A minibinder against the PRC barrel domain of Hyphomonas neptunium ribosome maturation factor RimM

Target sequence: EDEFYFEDLIGMPVYTVGEEPEARVRAVQNFGSGDLLEIEIPGAPATIYVPLTRADVPVIDMAAHRIVIPELSLW

Starting binder sequence: SREAIRRAKKIYQEILRDVIEAHEKGERLSAEVLEDFLEEIREAKKVLKDNGIDPSGYTSLESLLMDLLKSQ

A model of the two together, with the target as the first chain:
Amino acid sequence: EDEFYFEDLIGMPVYTVGEEPEARVRAVQNFGSGDLLEIEIPGAPATIYVPLTRADVPVIDMAAHRIVIPELSLW
Amino acid sequence: SREAIRRAKKIYQEILRDVIEAHEKGERLSAEVLEDFLEEIREAKKVLKDNGIDPSGYTSLESLLMDLLKSQ
């Protein structure tokens, strides 16, 4: 069973195209805007928000502890 | 184009941050500001659609902006 709760996403590493994580999930937020991943990028002055959709977050692999956001740098 | 897509994503961040910031301060965004944000989000969605990208996250933000405008 690969179901997950949103709170399980908190702290997960975020990858783009490489084998090393480039960020992590700080929180799952919803301000009336739909569900968002709040992403903490090392060295960045602020977190970014990425819509929690298949288009923007195509891979969420709980077993591998891996979230992939291929276009992370564009946000 | 990739530059247009980047701008669409940056606009999303800017609008969302402004909405969150107003909410945290207990401030109301004016109808003029909300209408400007709606125009920008709709343009961003068009850019994404023209490039074959599903804009569902932007549609959700658009709906929020429309709800805020109606609450004026």
């Amino acid at each position: 069973e690969d179901e997950f709760y949103f709170e399980d996403l908190i702290g997960m590493p975020v990858y783009t195209v490489g084998e090393e994580p480039e960020a992590r999930v700080r929180a799952v937020q919803n301000f009336g805007s739909g569900d968002l991943l709040e992403i903490e990028i090392p060295g960045a002055p602020a977190t970014i928000y990425v819509p929690l959709t298949r288009a923007d977050v195509p891979v969420i692999d709980m077993a591998a502890h891996r979230i992939v956001i291929p276009e992370l740098s564009l946000w | 184009s990739r530059e247009a897509i980047r701008r669409a994503k940056k606009i999303y961040q800017e609008i969302l941050r402004d909405v969150i910031e107003a909410h945290e301060k207990g401030e109301r965004l004016s109808a003029e500001v909300l209408e400007d944000f709606l125009e920008e989000i709709r343009e961003a969605k068009k850019v994404l659609k023209d490039n074959g990208i599903d804009p569902s996250g932007y549609t959700s933000l658009e709906s929020l902006l429309m709800d805020l405008l109606k609450s004026q």

All structures here are computed, and every effect on binding is a prediction drawn from them, not a measurement.

1. Lysine in place of Arg6, arginine in place of Lys9 and asparagine in place of Gln13 on the binder: predicted binding flat versus the running best, the starting design. Lys6 still lies against target Leu74. Arg9 keeps target Leu74 and Trp75 but lacks the salt bridge to target Asp56. The shorter Asn13 lets go of Trp75 while preserving the hydrogen bond to the target's Tyr49 backbone. Nothing carries forward.

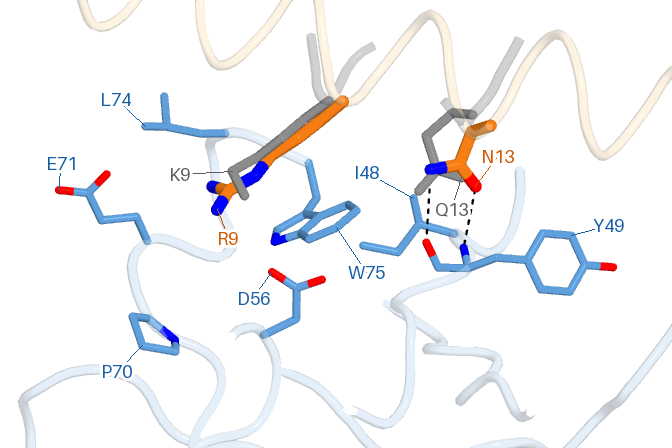
Arginine in place of Lys9 and asparagine in place of Gln13 near target Tyr49, Asp56, Leu74 and Trp75, with old side chains gray, new ones orange and target residues blue. Each close-up shows one of several predicted models, with close polar atoms joined by dashes; the discussion ignores those that don't recur across predictions.

2. Glutamine in place of both Lys9 and Lys10, with glycine in place of Arg17, seems to hurt predicted binding badly. Gln9 cannot form the salt bridge to target Asp56, though mutant 1 tolerates that loss. Gly17 drops the hydrogen bond to the target's Thr47 backbone and may loosen the binder's first helix. Shedding three positive charges may also matter against this acidic target.

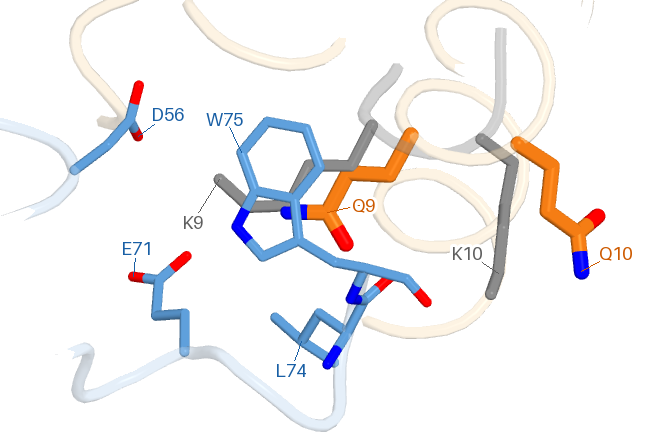
Glutamine in place of Lys9 and Lys10, with target Asp56, Glu71, Leu74 and Trp75.

3. Glutamine in place of Arg2, tryptophan in place of Arg6 and valine in place of Leu64 probably leave the binder holding the target far less tightly, by prediction. Gln2 and Trp6 still meet target Leu74, and Val64 still meets target Gly32 and Ser33. Only binder Lys9's salt bridge disappears, so the contacts explain little of the drop.

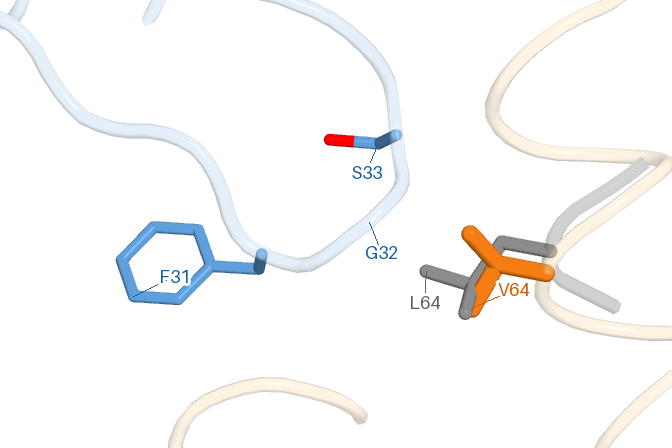
Valine in place of Leu64, with target Phe31, Gly32 and Ser33.

4. Phenylalanine in place of Leu16, valine in place of Arg17 and alanine in place of Ser56 make the modelled binder bind much worse. Phe16 adds target Phe31 and Ser33 to its contacts with Leu36 and Tyr49. Val17 rests on target Tyr49 but loses the Thr47 hydrogen bond, while Ala56 only grazes target Thr53. The added hydrophobic contact may not repay the lost polar one.

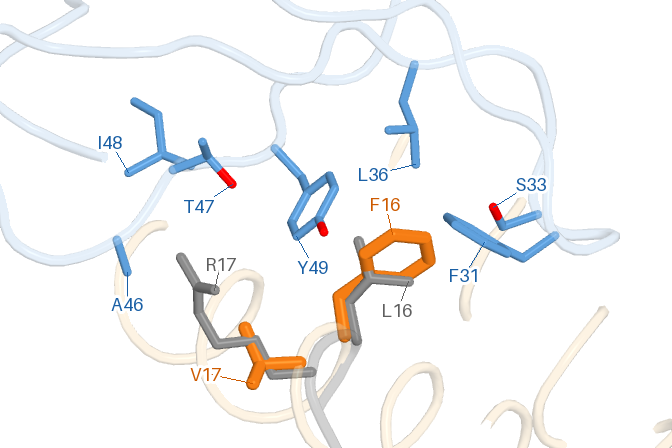
Phenylalanine in place of Leu16 and valine in place of Arg17, with target Phe31, Leu36, Thr47 and Tyr49.

5. With glutamate in place of Ile5, phenylalanine in place of Tyr12 and arginine in place of Gln13, the binder is expected to prove far inferior. Glu5 brings a like charge near target Glu71. Phe12 keeps target Pro51 and Trp75, but Arg13 abandons the Tyr49 backbone for that of Trp75. Binder Lys9's salt bridge and Arg17's hydrogen bond also go. Repulsion and lost anchoring are plausible causes.

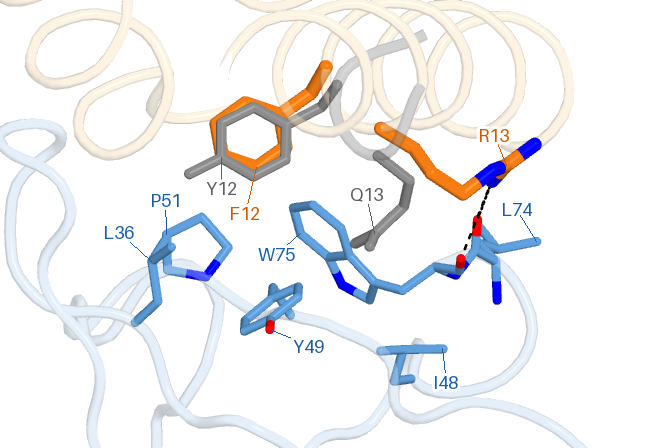
Phenylalanine in place of Tyr12 and arginine in place of Gln13, with target Tyr49, Pro51 and Trp75.

6. Methionine in place of both Lys10 and Leu16, and glutamine in place of Leu64: computed binding level with the running best. Flexible Met16 covers target Leu36 and Tyr49 as leucine does. Gln64 adds hydrogen bonds to the target's Phe31 and Ser33 backbone, while binder Lys9 loses its salt bridge. Gains and losses may cancel, and the starting design stays.

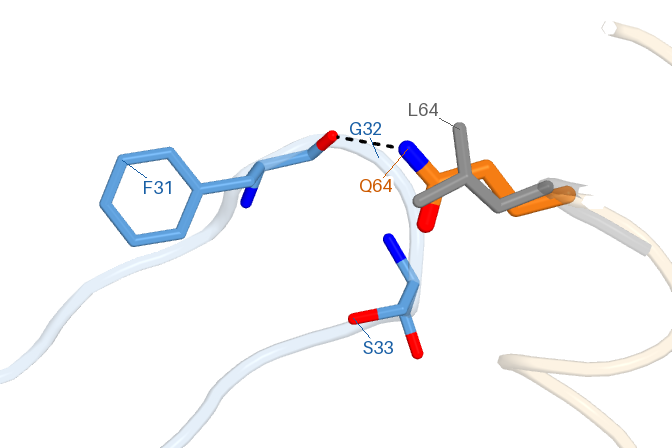
Glutamine in place of Leu64, with target Phe31, Gly32 and Ser33.

7. Phenylalanine in place of both Tyr12 and Leu61, with glutamate in place of Asp54, seems binding-neutral in the model. Phe12 keeps target Pro51 and Trp75 and adds Leu36, suggesting that the ring matters more than the hydroxyl. Glu54 eases away from target Ala55, and Phe61 only brushes target Ser33. None is kept.

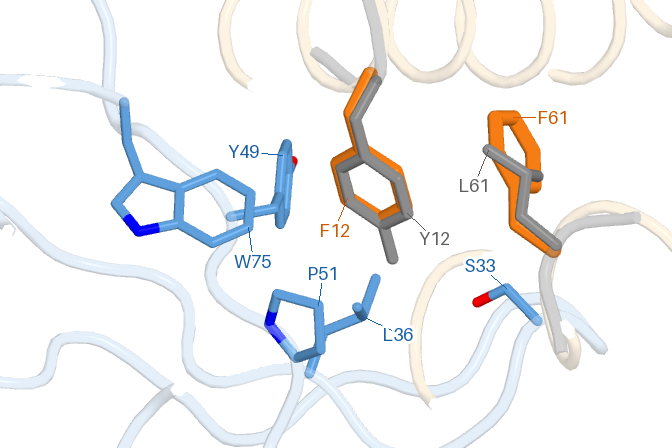
Phenylalanine in place of Tyr12 and Leu61, with target Ser33, Leu36, Pro51 and Trp75.

8. Arginine in place of Lys9, asparagine in place of Gln13 and glutamate in place of Ser56 probably leave the binder holding the target more tightly, by prediction. Arg9 again lacks the salt bridge, and Asn13 again bonds to the target's Tyr49 backbone. The longer Glu56, in the binder's third helix, settles against target Thr53. Comparison with mutant 1 points to Glu56 or the retained Arg6, without separating them. This becomes the running best.

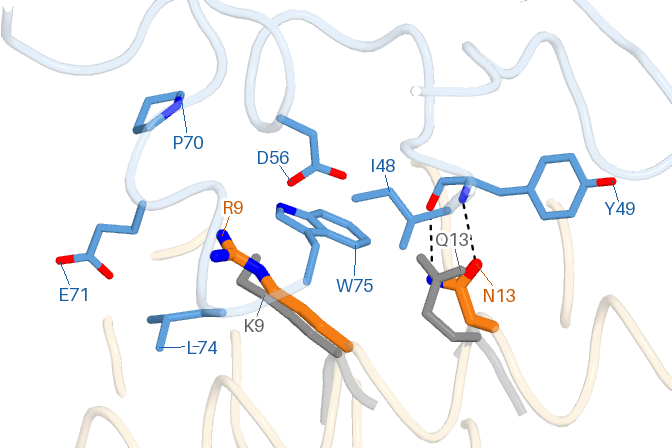
Arginine in place of Lys9 and asparagine in place of Gln13, with target Tyr49, Asp56, Leu74 and Trp75.

9. Valine in place of Ile5, lysine in place of Arg6 and isoleucine in place of Leu48 make no real difference to predicted binding. Val5 and Ile48 have no steady hold on the target. Lys6 keeps target Leu74 but loses Arg6's hydrogen bond to the Ser73 backbone, and binder Lys10 loses its bond to target Trp75. Both bonds appear dispensable here. Mutant 8 stays.

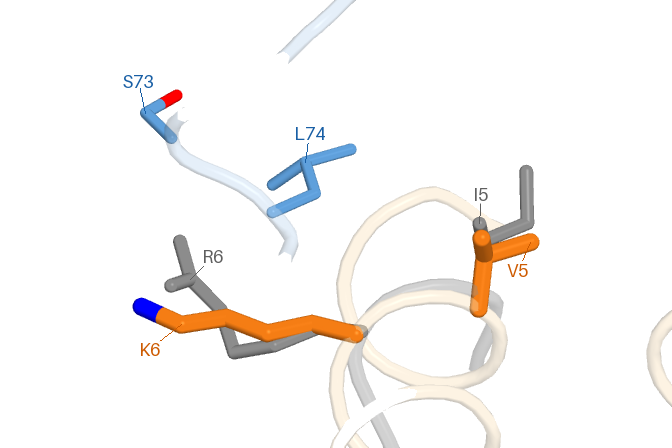
Lysine in place of Arg6 and valine in place of Ile5, with target Ser73 and Leu74.

10. With arginine in place of Asn13, valine in place of Glu56 and methionine in place of Leu64, the binder is expected to prove much weaker. Val56 and Met64 keep their predecessors' contacts, and binder Arg9 gains salt bridges to target Asp56 and Glu71. However, Arg13 swaps the target's Tyr49 backbone for that of Trp75, as in mutant 5. Arginine may be too long for this spot.

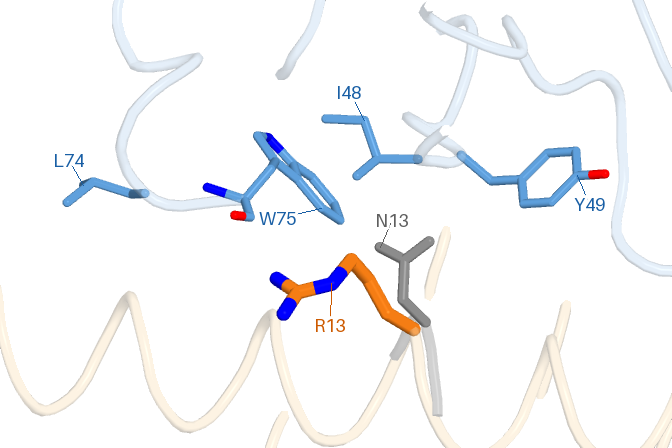
Arginine in place of Asn13, with target Ile48, Tyr49 and Trp75.

11. Tyrosine in place of Arg2, methionine in place of Arg9 and isoleucine in place of Leu16: predicted binding down versus the running best. Tyr2 loses target Leu74. Met9 still spans target Leu74 and Trp75, and Ile16 still meets target Leu36 and Tyr49. The lost contact, or two fewer positive charges near the target's acidic residues, could be responsible.

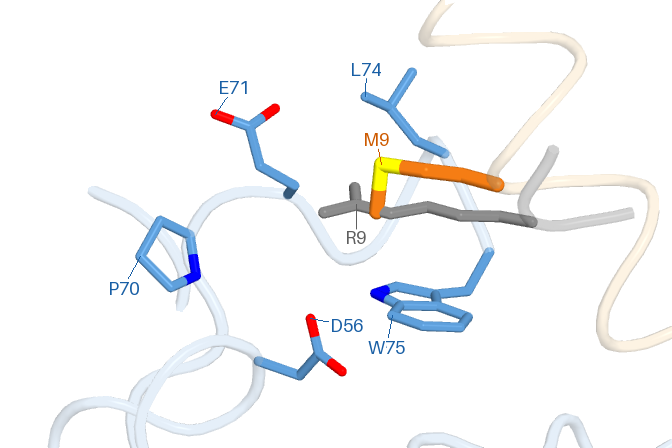
Methionine in place of Arg9, with target Asp56, Glu71, Leu74 and Trp75.

12. Tyrosine in place of Arg6, lysine in place of Arg9 and valine in place of Ile53 seem to hurt computed binding. Tyr6 touches target Leu74 without the Ser73 hydrogen bond, Lys9 keeps Arg9's contacts, and Val53 loses a faint touch on target Asp56. Binder Arg2 also leaves Leu74. Since mutant 9 tolerates losing the Ser73 bond, Arg2's shift or the lost charge seems likelier to matter.

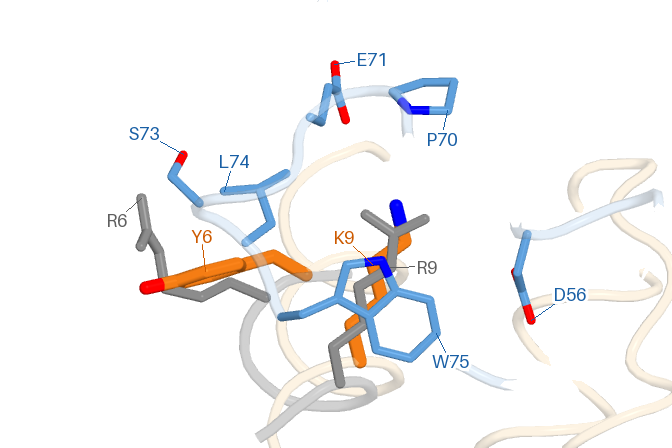
Lysine in place of Arg9 and tyrosine in place of Arg6, with target Asp56, Ser73, Leu74 and Trp75.

13. Isoleucine in place of Lys10, threonine in place of Asp54 and asparagine in place of Gly57 probably leave the modelled binder holding the target far less tightly. Ile10 loses target Trp75, and Thr54 makes no steady contact. Asn57 reaches target Pro51 and the Asp35 backbone, but binder Glu56 leaves target Thr53, and binder Arg2 and Arg9 leave target Leu74. A side chain where glycine stood may shift the binder's seating.

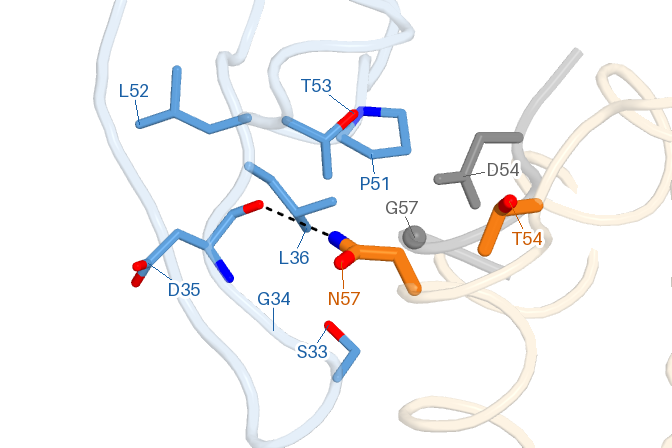
Asparagine in place of Gly57 and threonine in place of Asp54, with target Asp35, Pro51 and Thr53.

14. Phenylalanine in place of Arg2, leucine in place of Glu56 and threonine in place of Leu61 make predicted binding much worse. Phe2 keeps target Leu74, Leu56 keeps target Thr53, and Thr61 still skims target Ser33. Binder Lys10 and Tyr12 lose target Trp75 and Leu36, respectively, but do so harmlessly in mutant 9. The contacts offer no clear explanation.

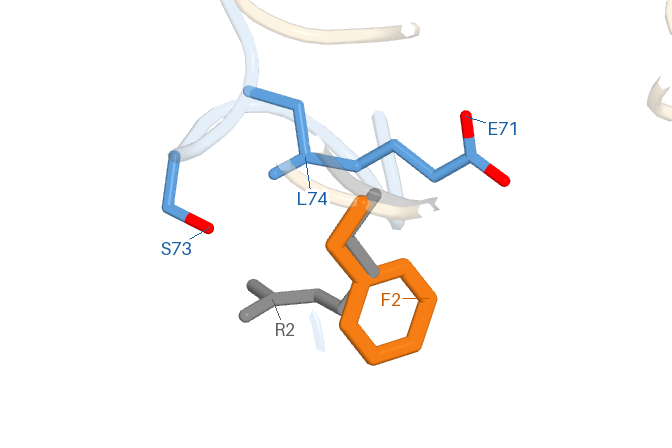
Phenylalanine in place of Arg2, with target Glu71, Ser73 and Leu74.

15. With valine in place of Ile20, proline in place of Ser60 and asparagine in place of Leu61, the binder is expected to prove far inferior. The model cannot place it reliably, so the new contacts are unknown. Valine may cover target Phe31 and Tyr49 less well than Ile20, while proline and asparagine could destabilize the binder's third helix.

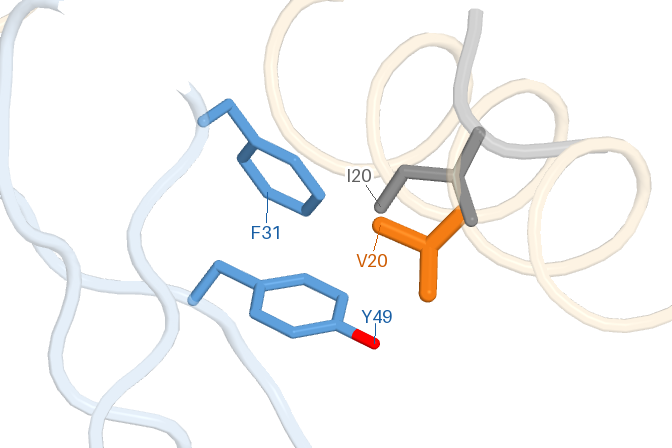
Valine in place of Ile20, with target Phe31 and Tyr49.

16. Arginine in place of Glu14 and lysine in place of both Arg17 and Asp18: predicted binding up versus the running best. Lys17 keeps the hydrogen bond to the target's Thr47 backbone and adds contact with Tyr49, while binder Asn13 regains target Ile48. Arg14 and Lys18 make no steady contact, but turning two acids into bases may improve long-range attraction to the acidic target. No change is isolated, and all three enter the running best.

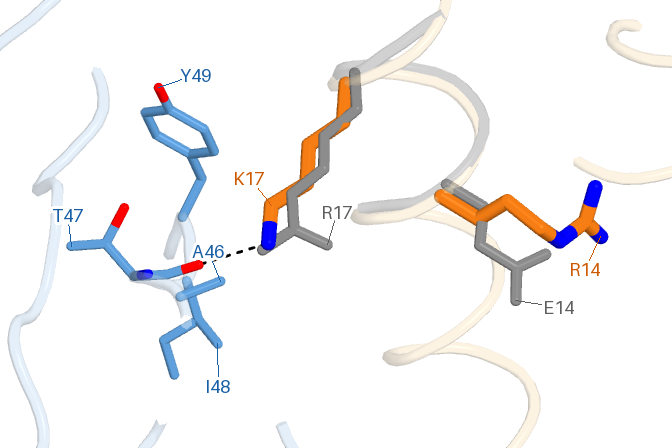
Lysine in place of Arg17 and arginine in place of Glu14, with target Thr47, Ile48 and Tyr49.

17. Leucine in place of Lys10, asparagine in place of Leu61 and isoleucine in place of Leu64 seem to hurt predicted binding severely. No trustworthy placement emerges. Leucine cannot supply Lys10's side-chain hydrogen bond to target Trp75. Asn61 also appears in the similarly unplaced mutant 15, hinting that binder Leu61 supports the fold.

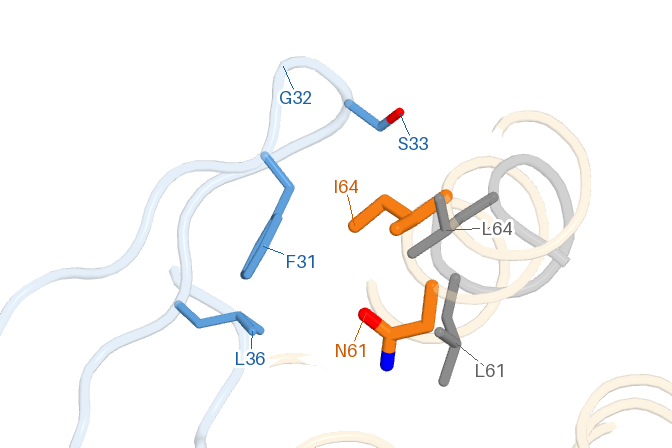
Isoleucine in place of Leu64 and asparagine in place of Leu61, with target Phe31, Gly32 and Ser33.

The overall best is mutant 16, which carries the changes of mutant 8. It has a confidently modelled interface and is predicted to bind far better than the starting design.

Final binder sequence: SREAIRRARKIYNRILKKVIEAHEKGERLSAEVLEDFLEEIREAKKVLKDNGIDPEGYTSLESLLMDLLKSQ

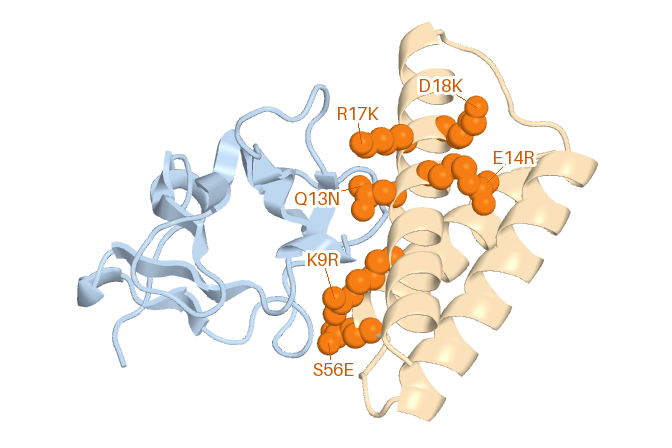
The whole final complex, with the target pale blue, the binder pale orange and side chains that differ from the start as orange spheres.

The predictions favor a binder whose first helix carries most of the interface. Long basic side chains at binder positions 2, 6, 9 and 10 suit the target's Glu71 to Trp75 end, offering both charge and contact with Leu74 and Trp75. An aromatic ring at 12, leucine or methionine at 16 and isoleucine at 20 cover target Pro51, Leu36, Tyr49 and Phe31. A modest amide at 13 and lysine or arginine at 17 bond to the target's Tyr49 and Thr47 backbone, and extra positive charge at 14 and 18 appears welcome. In the third helix, the favored residues are glutamate at 56 against target Thr53, glycine at 57, a large hydrophobic residue at 61, and leucine or glutamine at 64 against target Gly32 and Ser33.

The predictions disfavor mutants that strip positive charge from binder positions 2, 6, 9 or 17, place an acid near target Glu71, put arginine at 13 or a hydrophobic residue at 56, or bring proline or asparagine into the third helix. Every change is tested alongside others, so these preferences remain inferences.